# Nanobody variants against the glycine cleavage system H protein

The target was a eukaryotic glycine cleavage system H protein: MRRALFCPAATVAATIRFYTTRFFTDSHEWVEHGDGIATIGITAHAQENLGDVVYVALPNVGDKITERDMLGEVESVKATSNVYCPVTGVVHAVNEKVKDEPSLINRSAEADGWLVKVKCDEIPKGLMTADEYNKFIE

The starting nanobody (VHH) was: EVKLVESGGGLVQPGGSLRLSCAASGFTFSPIYMGWYRQTPGKQRDLVADINKGGDPRYGDSVKGRFTISRDNTKNTVYLQMNSLKPEDTAVYYCAALRDDGPITAYWGQGTQVTVSS

Here is the predicted structure of the unmutated complex.
């Protein structure tokens, strides 16, 4: 029995089309940009330094925000950390799950624990790749 | 305790120049960024320029080509050379430093007035 209609291009295209590159800031934010939307959160390194997260302050959808503006705050039992925006644009979405359950940041800072999505055309040059960031935090 | 002290503000004619300085004093620290913001009454505080540890500067669009930021890591001091000053550059200029203490914390100076009047 032959699999004559298996289409490797469609399978490969589906996998590759969602390949995005993550960039990092000196203040421990990560950003992924695709389809005009930047998804932003704090790194695993930042959440480890903070400890148990109990509260987040996030902007409002529709807010205009400029690169390096304070995006919000992440409050742990030990400290409050400022979060800065790596891009310029308009707030497209905020993660209601982390507002309801801040500990999601501790469990999944770089995935489900994202903080804000910003509508923007491009990310700035000069942000760190993952390898550069790992060397930076050593 | 970290303290930021600005100097170099004042009154200048259009087309003139000023050089701002900001020294971090107190306990030794390595700020992620040092920089300058400015604010006019009734408006938000706007980025003028900042510079990271590696000396990579960023500039607000309205000051590119006219202002130059530099940083001396041995003195924990940041400088802003302001050339070709315009009346719209009139503002209170604040020094800022971003420090990684585990949490990310912003420190601000008291501000220094720059007035460009014709």
């Amino acid at each position: 029995m032959r699999r004559a209609l298996f289409c490797p291009a469609a399978t490969v295209a589906a996998t590759i089309r969602f390949y995005t590159t993550r960039f990092f800031t000196d203040s421990h934010e990560w950003v992924e940009h695709g389809d005009g939307i930047a998804t932003i959160g704090i790194t695993a390194h930042a959440q480890e330094n903070l400890g148990d997260v109990v509260y987040v302050a996030l902007p409002n959808v529709g807010d205009k925000i400029t690169e390096r503006d304070m995006l919000g705050e992440v409050e742990s039992v030990k400290a409050t950390s400022n979060v800065y925006c790596p891009v310029t644009g308009v707030v497209h979405a905020v993660n209601e799950k982390v507002k309801d359950e801040p500990s999601l940041i501790n469990r999944s800072a770089e995935a489900d624990g994202w903080l804000v999505k910003v509508k923007c055309d491009e990310i700035p040059k000069g942000l760190m790749t993952a390898d550069e960031y790992n060397k930076f935090i050593e | 305790e970290v303290k930021l002290v600005e100097s170099g503000g004042g009154l200048v004619q259009p087309g003139g120049s000023l050089r701002l300085s900001c020294a971090a004093s107190g306990f030794t620290f390595s700020p992620i960024y040092m920089g300058w913001y400015r604010q006019t009454p009734g408006k938000q505080r706007d980025l003028v320029a900042d510079i990271n540890k590696g000396g990579d500067p960023r500039y607000g669009d309205s000051v590119k080509g006219r202002f130059t930021i530099s940083r001396d890591n041995t003195k924990n001091t940041v400088y802003l050379q302001m050339n070709s000053l315009k009346p719209e550059d009139t503002a209170v200029y604040y020094c800022a430093a971003l420090r990684d203490d585990g949490p990310i914390t912003a420190y601000w100076g008291q501000g220094t007035q720059v007035t460009v009047s014709s």

The site combined charged target loops, carrying D26, E67, R68 and D69, with strand residues H28, S81, N82 and Y84. The binder's CDR1 lay against target D26 and S27, CDR2 faced E67 and R68, and CDR3 met the strands. Numbering is sequential along each chain and follows no antibody scheme. All structures and binding outcomes here came from computation, and none was measured. Each variant was made from, and compared with, the best design so far, called the reference.

1. The edit was I to L at position 104, in CDR3. The isoleucine rested against target S27 and Y84, while its backbone hydrogen-bonded to S81 and the backbone of N82. The predicted grip was greatly loosened, and the start remained the reference. The variant could not be placed reliably on the target. Since leucine is as large and about as hydrophobic as isoleucine, the position of the branch probably mattered.

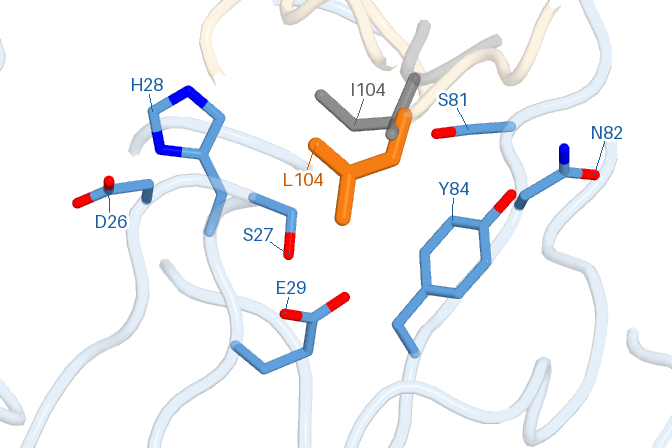
I to L at position 104, overlaid on the earlier pose, with the old side chain gray, the new one orange, and target residues including S27, N82 and Y84 blue. Each close-up shows one of several predicted models, with close polar atoms joined by dashes; the discussion ignores those that don't recur across predictions.

2. In CDR2, D to R at position 56 replaced a residue with no steady target contact. Predicted binding was better than that of the reference, and the edit was carried forward. The arginine hydrogen-bonded to the backbone of target K125, although it came close to the like charge of R68. Binder R58 traded its salt bridge with target E67 for a hydrogen bond to that residue's backbone. The new bonds may have helped, as may removing an acid near E67.

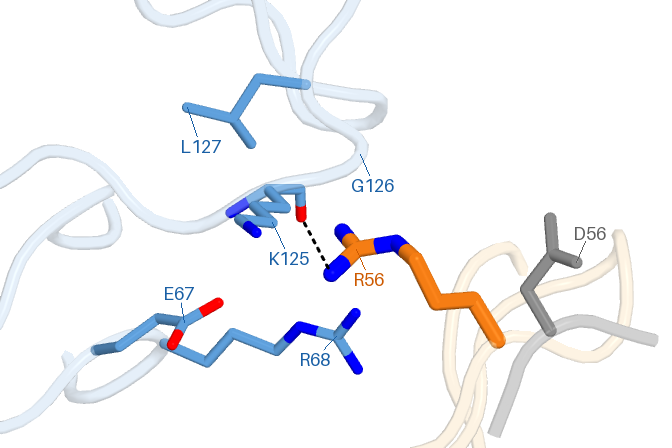
D to R at position 56, with target E67, R68 and K125.

3. This variant combined D to E at position 50 with D to S at position 100. Binder D50, in CDR2, formed a salt bridge with target R68, and D100, in CDR3, hydrogen-bonded to target H28. The modelled association seemed to deteriorate sharply, and neither edit was kept. No dependable pose emerged. The longer acid may have misplaced the salt bridge, or serine may have fallen short of H28, but the effects were not separated.

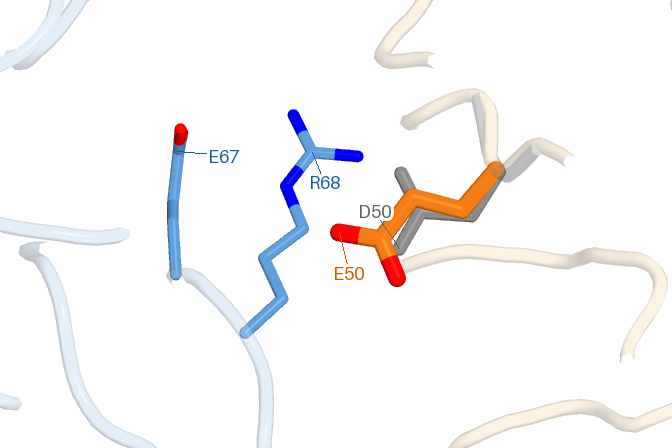
D to E at position 50, overlaid on the earlier pose, with target E67 and R68.

4. R to I at position 56 came with L to F at position 98. Binder R56 bonded to the backbone of target K125 and lay near R68, while L98, in CDR3, leaned on target Y84. Binding was predicted to go down steeply, so the reference stood. The binder had no convincing placement. Phenylalanine could have been too bulky beside Y84, though the isoleucine may also have contributed.

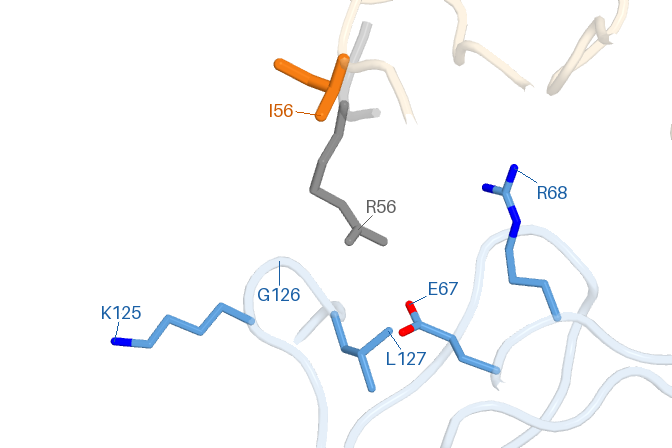
R to I at position 56, with target E67, R68 and K125.

5. The edits were L to V at position 98 and R to Y at position 99, both in CDR3. The leucine touched target Y84, and the arginine had no consistent partner. Computed binding was stronger, and this variant became the reference. Valine still met Y84, the new tyrosine made no steady target contact, and binder Y33 gained packing against target S27. A smaller side chain at 98 may have let the binder settle closer, or Y99 may have influenced the loop's shape.

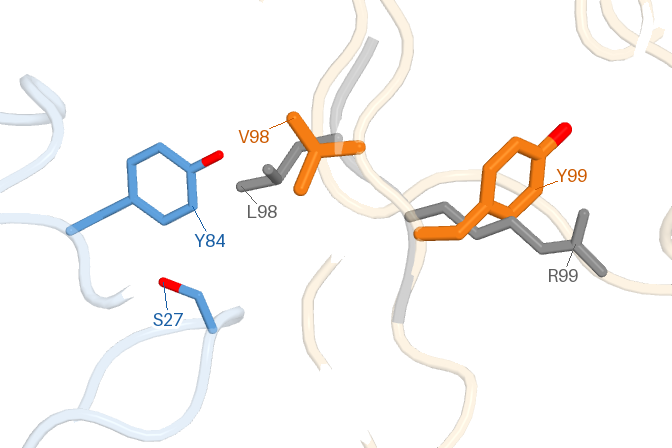
L to V at position 98 and R to Y at position 99, with target S27 and Y84.

6. In CDR1, Y to K at position 33 replaced a ring that, in this reference, touched target D26, S27, R68 and Y84 and hydrogen-bonded to S27. The prediction suggested far poorer binding, and the edit was dropped. The binder adopted a different pose, in which lysine had no lasting target contact. A flexible cation was probably a poor substitute for a broad ring, especially beside the positive R68.

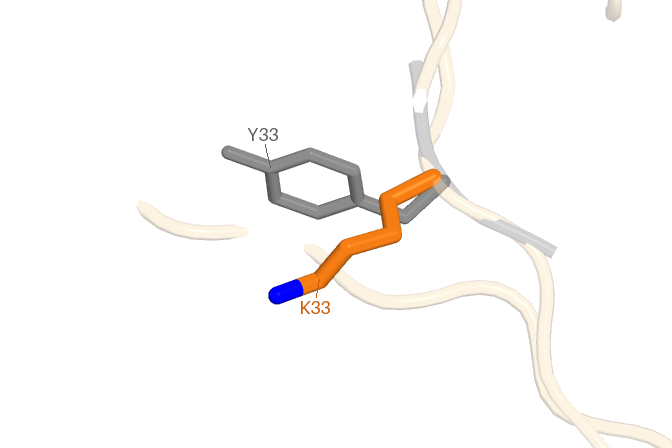
Y to K at position 33, with the old binder overlaid on the new pose and no target residue near enough to draw.

7. This variant paired K to R at position 53 with R to L at position 56, both in CDR2. Binder K53 only grazed target D26. R56 by now formed a salt bridge with target E67, bonded to the K125 backbone, and used its own backbone to bond to R68, despite their like charges. The modelled grip tightened, and both edits were carried forward. R53 formed a salt bridge with D26, and L56 kept the backbone bond to R68. Binder N52 gained packing against target R68, while Y33 lost its packing against D26 and S27. The new salt bridge and the relief of repulsion were both plausible causes.

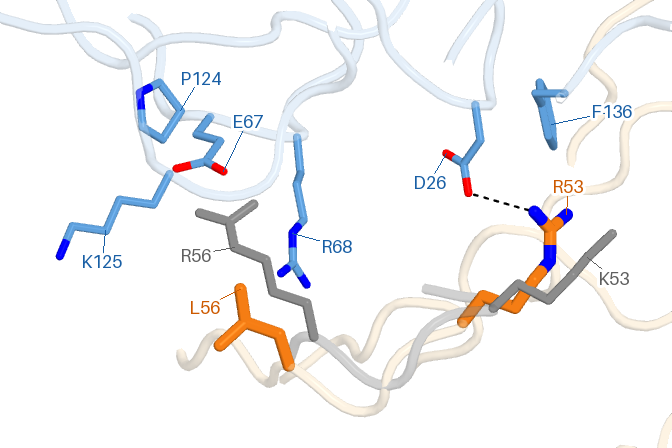
K to R at position 53 and R to L at position 56, with target D26, E67, R68 and K125.

8. N to R at position 52 changed the CDR2 residue lying against target R68. Predicted binding was far worse than that of the reference, so asparagine stayed. No trustworthy pose was obtained. A long, positive side chain probably crowded and repelled R68.

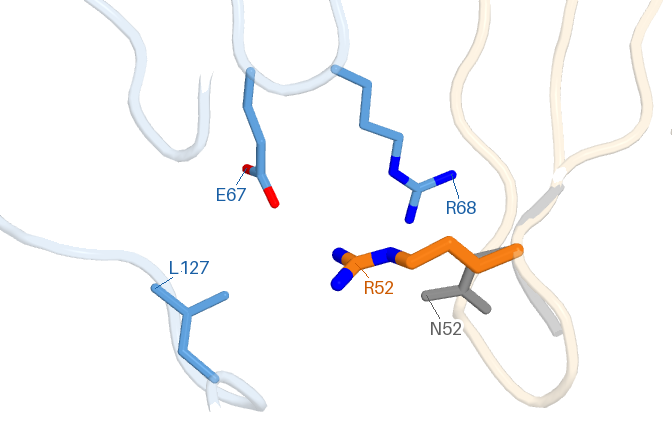
N to R at position 52, overlaid on the earlier pose, with target E67, R68 and L127.

9. I to H at position 104 replaced the residue that packed against target S27 and Y84 and bonded through its backbone to S81 and N82. The computed association seemed to deteriorate greatly, and the edit was discarded. The binder's position became uncertain. A flat, polar ring presumably could not reproduce the packing of isoleucine.

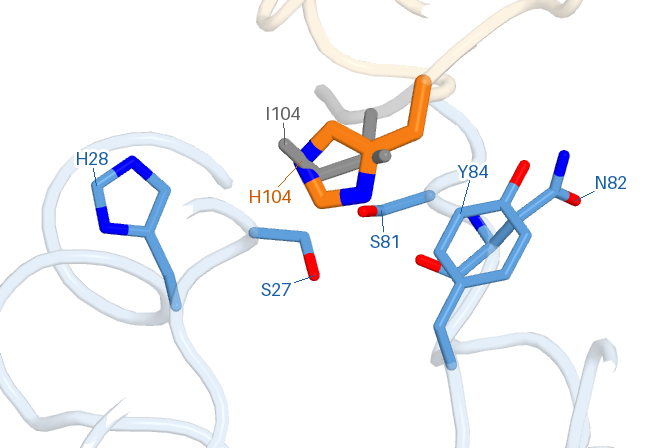
I to H at position 104, with target S27, S81, N82 and Y84.

10. Y to L at position 33 came with P to L at position 103. The tyrosine contacted target R68 and Y84, and the CDR3 proline sat against target A79 and S81. Binding was predicted to go down, and the reference was retained. Binder L33 kept R68 but lost Y84. L103 kept the proline's partners and added target L50, while binder I104 gained packing against N82. Losing the aromatic contact or the proline's rigidity may have outweighed these additions.

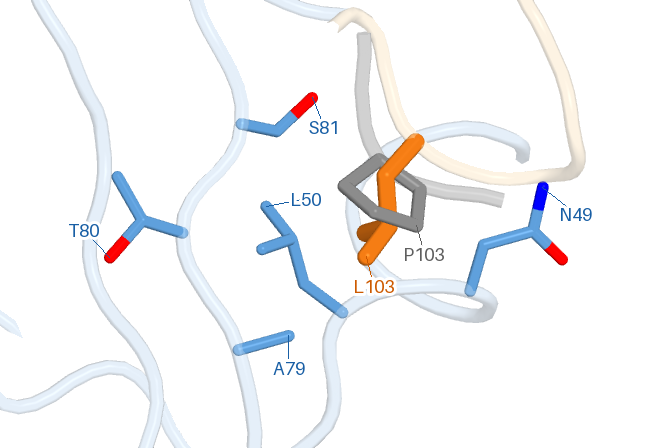
P to L at position 103, with target L50, A79 and S81.

11. In CDR1, I to H at position 32 altered a side chain resting on target D26 and S27. Modelled binding was much weaker, and isoleucine stayed. The variant found no well-defined pose. Histidine might seem a reasonable partner for these polar residues, but the fit of an aliphatic side chain apparently mattered more.

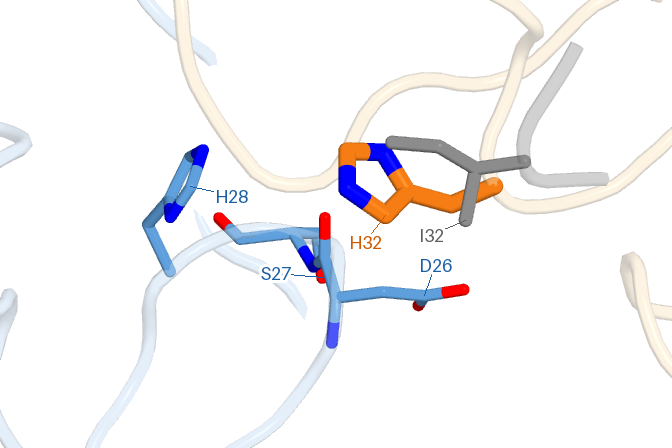
I to H at position 32, overlaid on the earlier pose, with target D26, S27 and H28.

12. L to K at position 56 changed a residue whose backbone hydrogen-bonded to target R68. The calculation suggested essentially unchanged binding, and the reference kept its leucine. Lysine preserved the bond while bringing a positive charge near R68. A main-chain contact would explain this tolerance, which also hinted that charge relief was not the main benefit in variant 7.

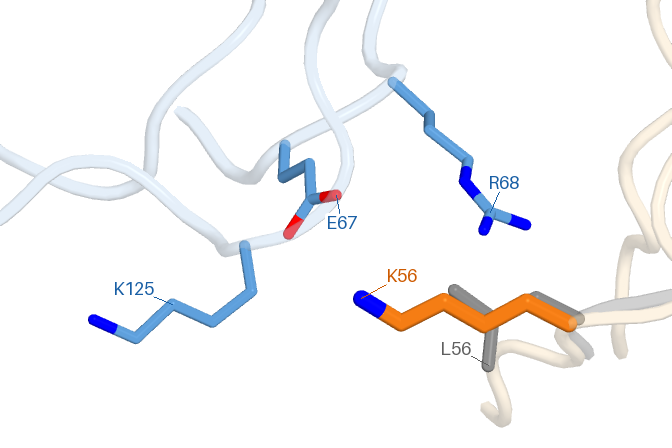
L to K at position 56, with target E67, R68 and K125.

13. The edits were I to L at position 32 and D to S at position 100. The isoleucine lay against target D26 and S27, and the aspartate hydrogen-bonded to target H28. The predicted grip loosened, and neither edit was kept. Leucine retained both partners, but serine only brushed H28. Binder Y33 also lost its packing against target Y84, as did N52 against R68. The missing hydrogen bond was a likely contributor, although leucine could have shifted the neighboring contacts.

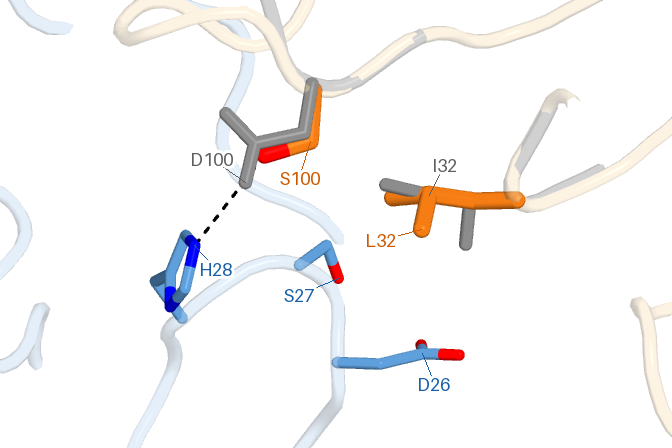
I to L at position 32 and D to S at position 100, with target D26, S27 and H28.

14. In CDR3, I to A at position 104 accompanied A to K at position 106. Binder I104 packed against target S27 and Y84 and bonded through its backbone to S81 and N82, whereas A106 scarcely reached N82 and Y84. Computed binding was far worse than that of the reference, which stayed in place. No reliable complex emerged. Alanine probably removed important packing, in line with the other edits at 104, but lysine may also have crowded the strand.

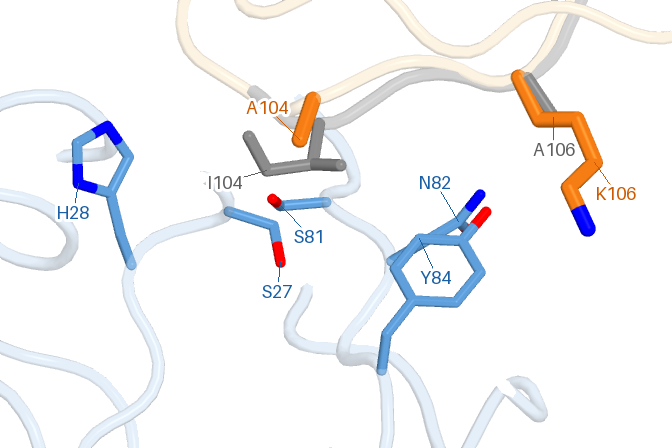
I to A at position 104 and A to K at position 106, overlaid on the earlier pose, with target S27, N82 and Y84.

15. I to Y at position 32 was combined with R to L at position 53. The isoleucine touched target D26 and S27, and the arginine formed a salt bridge with D26. The modelled association seemed to deteriorate severely, and both edits were dropped. The pose was too uncertain to interpret. Leucine could not supply the salt bridge and tyrosine may have been too large, so either could have been responsible.

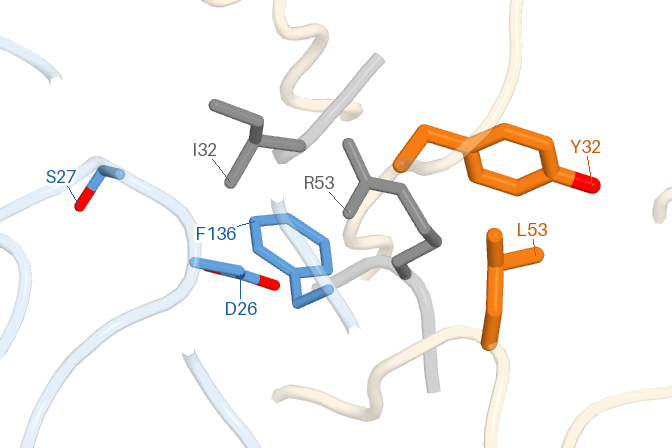
I to Y at position 32 and R to L at position 53, with target D26, S27 and F136.

The best design overall was variant 7, predicted to bind far better than the start and modelled with a confident interface. Relative to the start, it carried K to R at position 53, D to L at position 56, L to V at position 98 and R to Y at position 99.

Its sequence was: EVKLVESGGGLVQPGGSLRLSCAASGFTFSPIYMGWYRQTPGKQRDLVADINRGGLPRYGDSVKGRFTISRDNTKNTVYLQMNSLKPEDTAVYYCAAVYDDGPITAYWGQGTQVTVSS

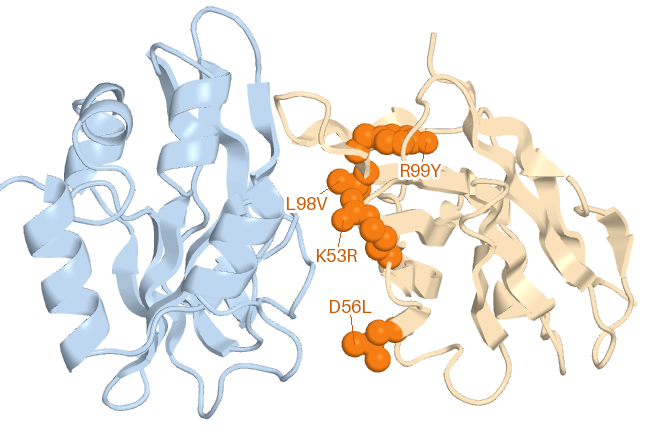
The whole final complex, with the target pale blue, the binder pale orange, and side chains that differ from the start as orange spheres.

Against this target's strands, the predictions favored a closely fitted CDR3. That meant isoleucine at 104, with its backbone bonded to target S81 and N82, supported by proline at 103, a compact hydrophobic residue at 98 against Y84, and aspartate at 100 for H28. In CDR1 they favored isoleucine at 32 and tyrosine at 33, whose ring spanned target R68 and Y84. In CDR2 they favored complementary charges, with binder D50 facing R68, R53 facing D26 and the unedited R58 facing D69, alongside a small, neutral N52. The preferences at 50, 53, 98, 100 and 103 rested on paired edits and were less certain. Position 56 accepted leucine or lysine about equally. The predictions argued against reshaping I104, putting a ring at 32, or placing a positive charge at 33 or 52, beside target R68.